Scientist: What sort of surface does this nanobody cover on its target, a glyoxalase from Flavobacteriaceae?

Target: MTLRDTLLNKMRSSVETKFLKVKSLSFEQSFENLILRPIIKVQTPLLVEAYKKYVDAHKGVFYHLRPEKKSIYIENSIKKDQKFRNFLKGIIIGMFTLEEYELYKKNSSSLNKRMMNLVYKRLSDNLQLFEFREVENTKSKP

Starting nanobody: QVQLVESGGGLVQAGGSLRLSCAASGSTAHILEMGWYRQAPGKQRELVAAITINSKILYADSVKGRFTLSRDNAKNTVYLQMNSLKPEDTAVYYCNVINYKNYWGQGTQVTVSS

Here is the predicted structure of the unmutated complex.
Amino acid sequence: MTLRDTLLNKMRSSVETKFLKVKSLSFEQSFENLILRPIIKVQTPLLVEAYKKYVDAHKGVFYHLRPEKKSIYIENSIKKDQKFRNFLKGIIIGMFTLEEYELYKKNSSSLNKRMMNLVYKRLSDNLQLFEFREVENTKSKP
Amino acid sequence: QVQLVESGGGLVQAGGSLRLSCAASGSTAHILEMGWYRQAPGKQRELVAAITINSKILYADSVKGRFTLSRDNAKNTVYLQMNSLKPEDTAVYYCNVINYKNYWGQGTQVTVSS
């Protein structure tokens, strides 16, 4: 096991363990619970910043939408913009260990769909993170 | 495909010990999760212990401290050492391997008498 993979495992082990007590029935569901969900949780700050940049490049229309329309906008940007979707996949896949990548590449089509759905849900469930406020900035210390 | 060979079940008195083994063969180069589930009559199959691709070992709360899961990576074999057995541990124990698919053993009966 490389140093990179050791550090990646340590980073994820600190953020998600309770899903590991629930039964895992399929490969895809187990991969999602053990690998995708912890990585997406770790990567959320970067995913939010990347999405802000995407929105800014699209004239900031997103910020003026009602919450339900914001969720639809996020879904459409991920589903319909292949370049952006591939960039988001890179953010998540870049956190795989080499052994995890071997499992991923043989099942990439189904796992990509799960991955992008989880990214969409993570962003949509955290719409408050796209609102820049002075109080949030002064409170958002580690 | 993956083939699972389970062994080590049987009848034992309460307070006794058993050791289960499960050898995986076939397409076993990369394993996401390997371990043991159990099912008692009239109950749903539940996790007992599993080792993950990240080398974490998970135990059900009901067996923690009494059961120990270990793995021989060279043989793709997991062992479940079951100590201080109780009548409520009576169940069919199933080996489970997840790699690119989810595989189950035939099951081995563990019966703990008082």

Colleague: Mostly helices, with an adjoining loop. The target offers a hydrophobic patch of F27, F31, L34 and L103, bordered by the charged E99, E100, E102 and K106. Both chains are numbered sequentially, without an antibody numbering scheme. Every structure and binding outcome here is a prediction, with no measurement behind it.

Scientist: What happens with T28→V and Y100→N in the binder?

Colleague: The pair is predicted to boost binding, and becomes the working design. Position 28 has no steady contact either way. In CDR3, Y100 rests against target L103 and K106, while the smaller asparagine keeps only K106. Binder N54 also eases away from target N9. These contacts don't explain the gain.

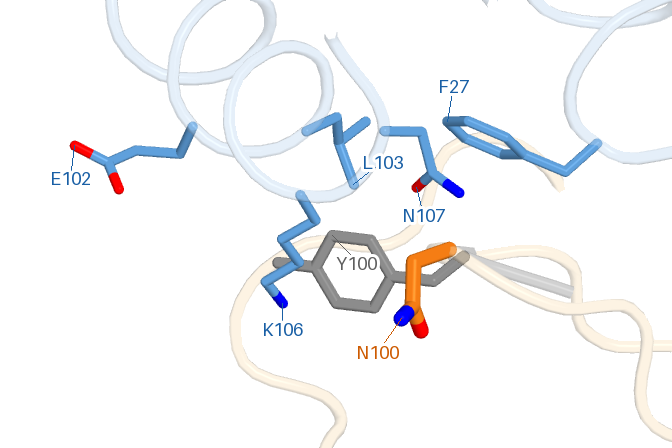
Y100→N near target L103 and K106, with the old side chain gray, the new one orange and target residues blue. Only one of the repeated predictions is pictured each time, with dashes for its possible hydrogen bonds; a bond that most other predictions lack is treated as absent in the text.

Scientist: And L32→I, I98→Y and K101→L?

Colleague: The modelled interaction gets much weaker. L32, in CDR1, nestles among target F27, S30, F31, L34 and L103; in a different pose, isoleucine meets V22, F27 and S30. Y98 trades F27 for backbone hydrogen bonds to target V22, K23 and L25, and position 101 loses its faint touch on F27. The new bonds apparently cannot replace the hydrophobic fit.

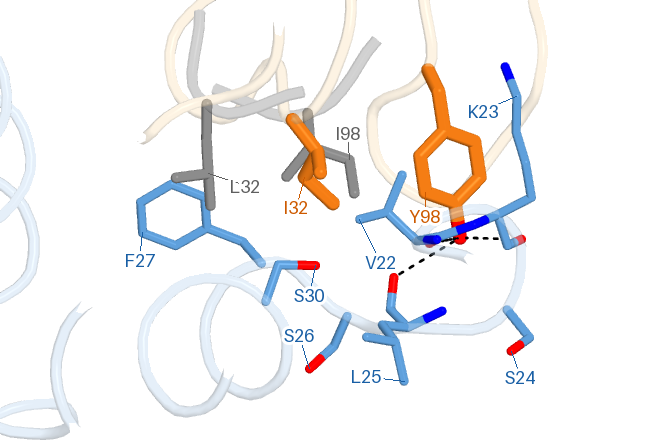
L32→I and I98→Y with target V22, K23, L25 and F27.

Scientist: How about H30→K, N54→R and N100→T?

Colleague: This mutant is predicted to weaken binding. K30 forms a salt bridge with target E99 but gives up histidine's contact with E102. R54, in CDR2, hydrogen-bonds to target S13 and the N9 backbone, yet brings its positive charge near R12, a possible cost. T100 still leans on K106.

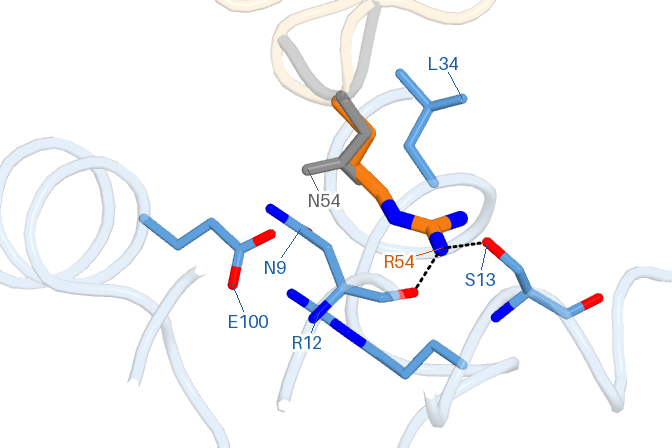
N54→R beside target N9, R12 and S13.

Scientist: What do L32→W and N54→T do?

Colleague: They are predicted to diminish binding sharply, and no reliable arrangement of the complex emerges. N54 only brushes the target, so I suspect tryptophan is too bulky for leucine's niche, though neither substitution appears alone.

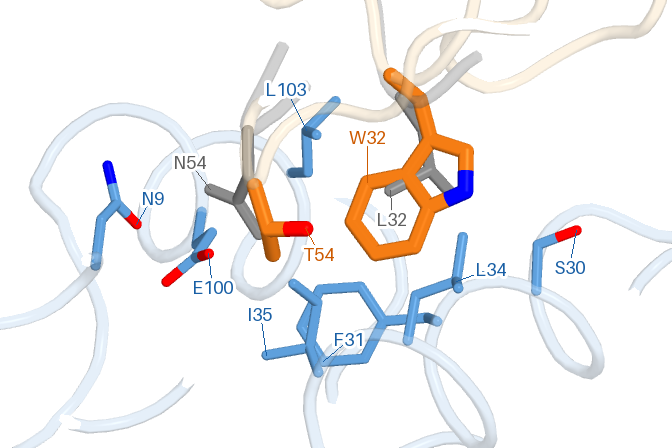
L32→W and N54→T near target N9, F31, L34 and L103.

Scientist: Take I53→A, I98→R and N100→P.

Colleague: The modelled interaction becomes far weaker, with no trustworthy pose. Alanine shortens a side chain lying against target E99, arginine puts charge where I98 meets F27, and proline constrains CDR3 beside K106. Any of these could contribute.

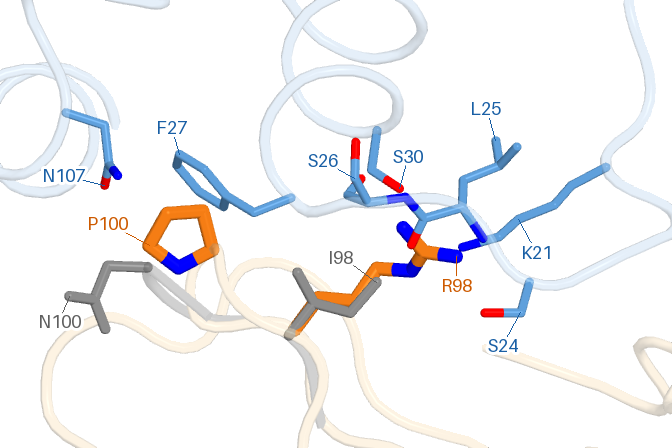
N100→P and I98→R, overlaid on the working design's pose, near target F27, S30 and N107.

Scientist: What about L32→D, L58→K and N100→S?

Colleague: Together they are predicted to weaken binding greatly, and the binder's placement is uncertain. Position 58 merely grazes target K21, and position 100 sits by K106. Aspartate at 32 is the likelier problem, since burying a charge among hydrophobic residues costs its hydration.

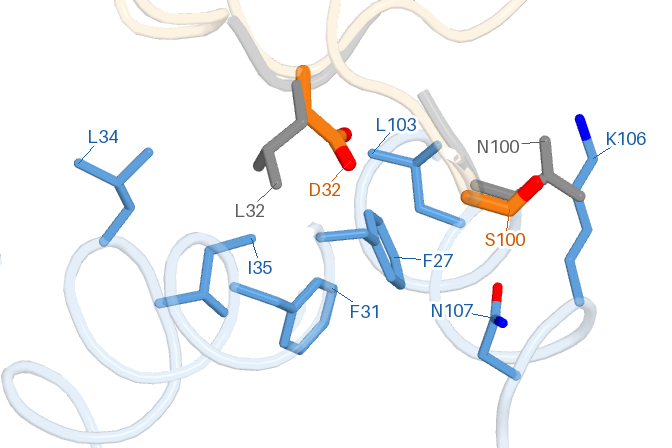
L32→D and N100→S, overlaid on the working design's pose, near target F27, F31, L103 and K106.

Scientist: Suppose we combine H30→N, I98→V, N100→L and N102→F?

Colleague: The modelled interaction gets much weaker. V98 retains target F27, L100 adds it, and F102 spreads over S24 through F27. But binder N102's hydrogen bond to the L25 backbone disappears, N30 loses E99 and E102, and binder E33 and Y37 release target K21. The extra nonpolar contact seems not to cover these losses.

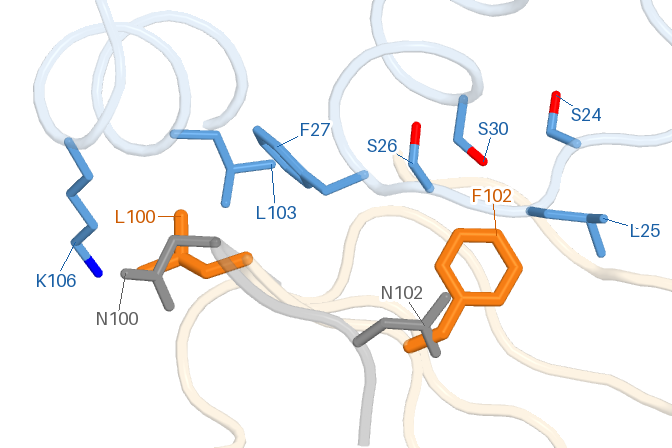
N102→F and N100→L with target L25, F27 and K106.

Scientist: And L32→G, I53→L and I98→V?

Colleague: That mutant is predicted to diminish binding severely, leaving the pose unresolved. The changes facing target E99 and F27, at 53 and 98, are conservative. Glycine, however, removes the whole side chain at 32, plausibly emptying the center of the interface.

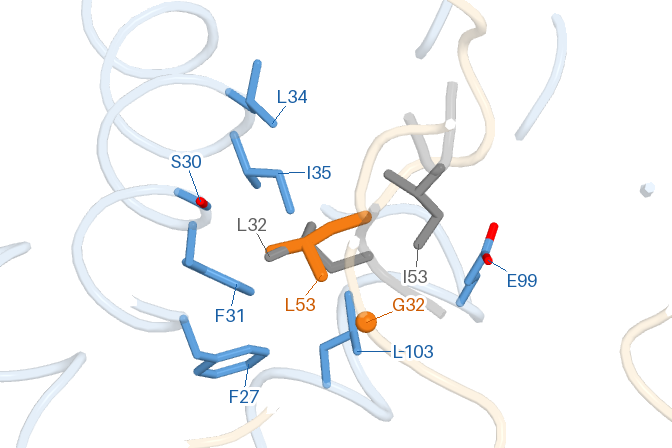
I53→L and L32→G near target F27, F31, L34 and E99.

Scientist: What comes of L32→V with I98→L?

Colleague: The modelled interaction gets weaker. L98 still meets target F27, but V32 reaches only F27 and L103, dropping S30, F31 and L34. Binder N100 also loses K106. Valine is probably too short to span the patch.

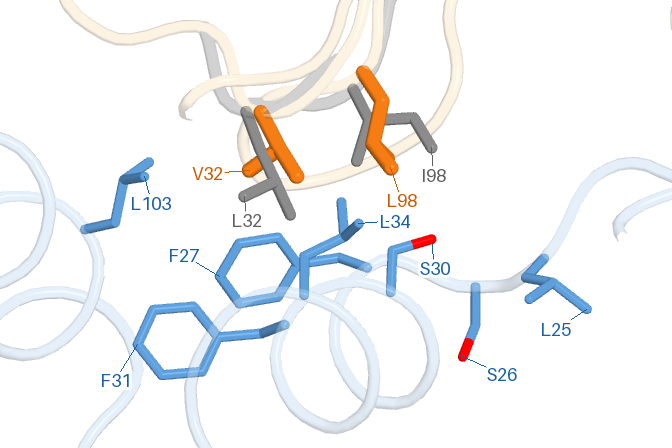
L32→V and I98→L against target F27, F31, L34 and L103.

Scientist: How do H30→K, L32→F and N54→Q fare?

Colleague: They are predicted to weaken binding greatly, and no convincing complex forms. Phenylalanine keeps position 32 hydrophobic, but its rigid ring may not fit where leucine does. Replacing H30 beside target E99 and E102, or the peripheral N54, could also matter.

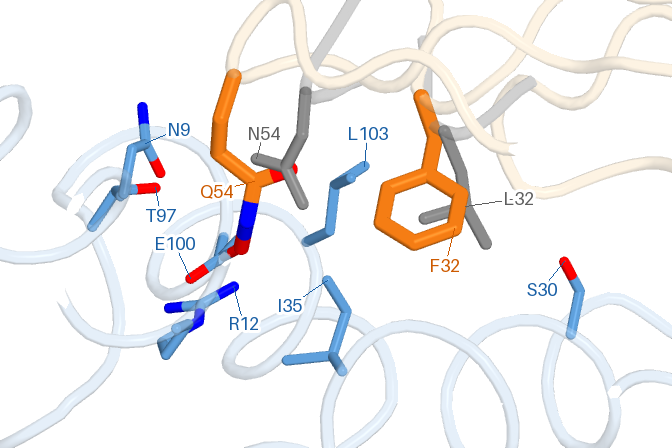
L32→F and N54→Q near target N9, S30, I35 and L103.

Scientist: Consider H30→R, E33→D, K56→N and N99→M.

Colleague: The modelled interaction is much weaker. R30 keeps target E99 and L103 but loses E102. At 33, in CDR1, the salt bridge moves from target K21 to K23, and framework residues Y37 and L47 also leave K21. N56 and M99 make only glancing contacts. The rearrangement along the target loop may be unfavorable.

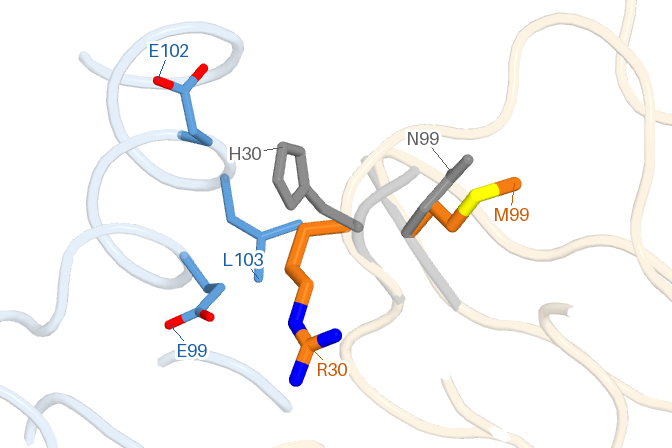
H30→R and N99→M near target E99, E102 and L103.

Scientist: What of I31→Y, N54→F, I98→L and N99→R?

Colleague: This set is predicted to diminish binding steeply. F54 settles against target N9 and L34, L98 keeps F27, and position 31 stays marginal. R99, though, replaces a neutral residue skimming F27 and L103 with a positive charge near target K106, so repulsion may contribute.

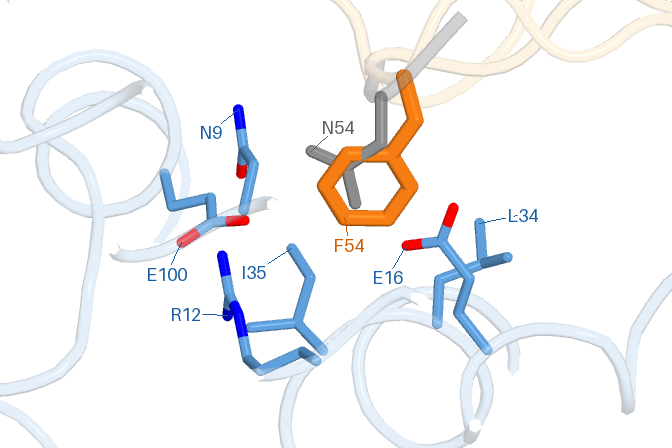
N54→F beside target N9, R12 and L34.

Scientist: And E33→L, N99→F and N102→A?

Colleague: This mutant is predicted to strengthen binding, and takes over as the working design. Position 33 exchanges its salt bridge with target K21 for hydrophobic contact with L20 and L34. The pose shifts, and binder Y37 now hydrogen-bonds to the L20 backbone and lies against V22 and L25. F99 hardly meets F27, and A102 gives up the hydrogen bond to L25. Better nonpolar burial around 33 is a reasonable explanation, although the substitutions come together.

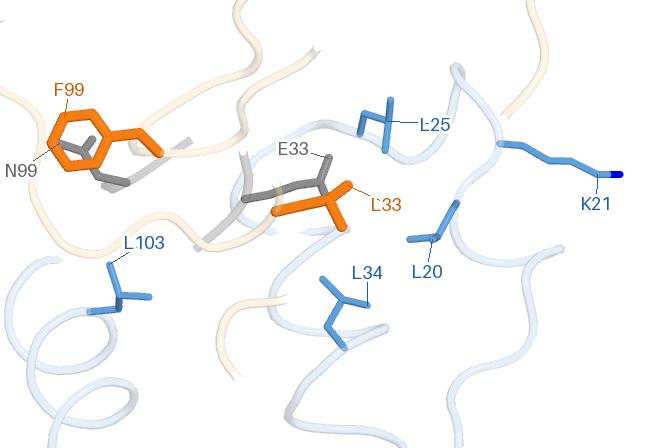
E33→L and N99→F with target L20, K21 and L34.

Scientist: From there, L33→F and I53→H?

Colleague: The modelled interaction gets far weaker. H53 leaves target E99 and gains a hydrogen bond to E100, but F33 loses L20 and only brushes F19 and L34. As the pose moves, binder L32 loses target I35, and Y37 loses its bond to L20. The ring may be too wide for this spot.

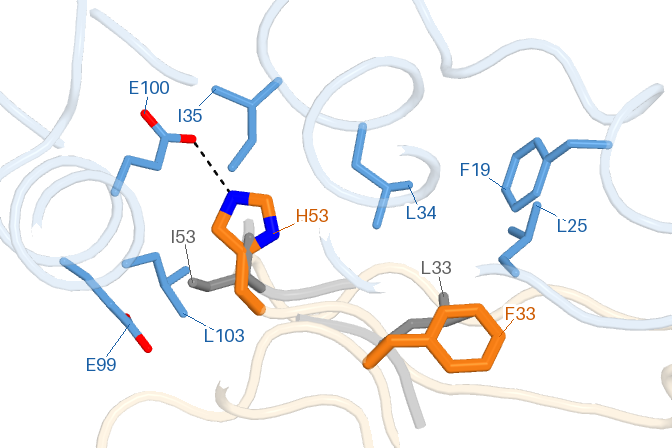
I53→H and L33→F near target F19, L34 and E100.

Scientist: What about L33→M, I53→V, K56→S and F99→L?

Colleague: They are predicted to boost binding, and are carried forward. Flexible methionine keeps target L20 and L34, and V53 keeps E99 and L103. S56 makes no lasting contact, L99 just skims F27, and binder I98 adds target S30. So little changes that the contacts leave the gain largely unexplained.

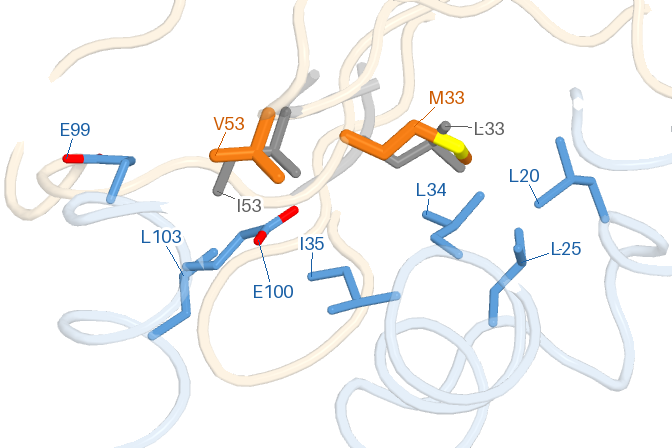
I53→V and L33→M with target L20, L34, E99 and L103.

Scientist: Which design comes out best overall?

Colleague: That last mutant, whose modelled interaction is far stronger than the start's, with a confidently predicted interface. It carries T28→V, E33→M, I53→V, K56→S, N99→L, Y100→N and N102→A.

Final nanobody: QVQLVESGGGLVQAGGSLRLSCAASGSVAHILMMGWYRQAPGKQRELVAAITVNSSILYADSVKGRFTLSRDNAKNTVYLQMNSLKPEDTAVYYCNVILNKAYWGQGTQVTVSS

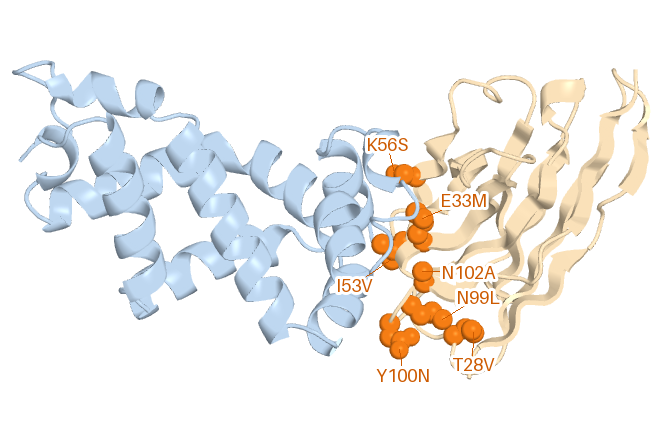
The whole final complex, with the target pale blue, the binder pale orange and side chains that differ from the start as orange spheres.

Scientist: So what does this target want from a binder?

Colleague: The predictions favor aliphatic side chains of the right shape at the center. Binder L32 fills the patch of target F27, F31, L34, I35 and L103. Leucine or methionine at 33 covers target L20 and L34, and I98 covers L25, F27 and S30. Every mutant replacing L32 or I98 fares worse, though always alongside other substitutions.

Around that core, the models favor H30 against target E99 and E102, valine or isoleucine at 53, and N54 hydrogen-bonding to target E100. The framework contributes too: Y37 bonds to the target's L20 backbone, while R45, L47 and W104 help cover the stretch from T17 to L25.

The predictions argue against rings at 32 or 33, a shortened or charged residue at 32, and positive charges near target R12 or K106. An added hydrogen bond or salt bridge is not expected to make up for a disturbed hydrophobic fit.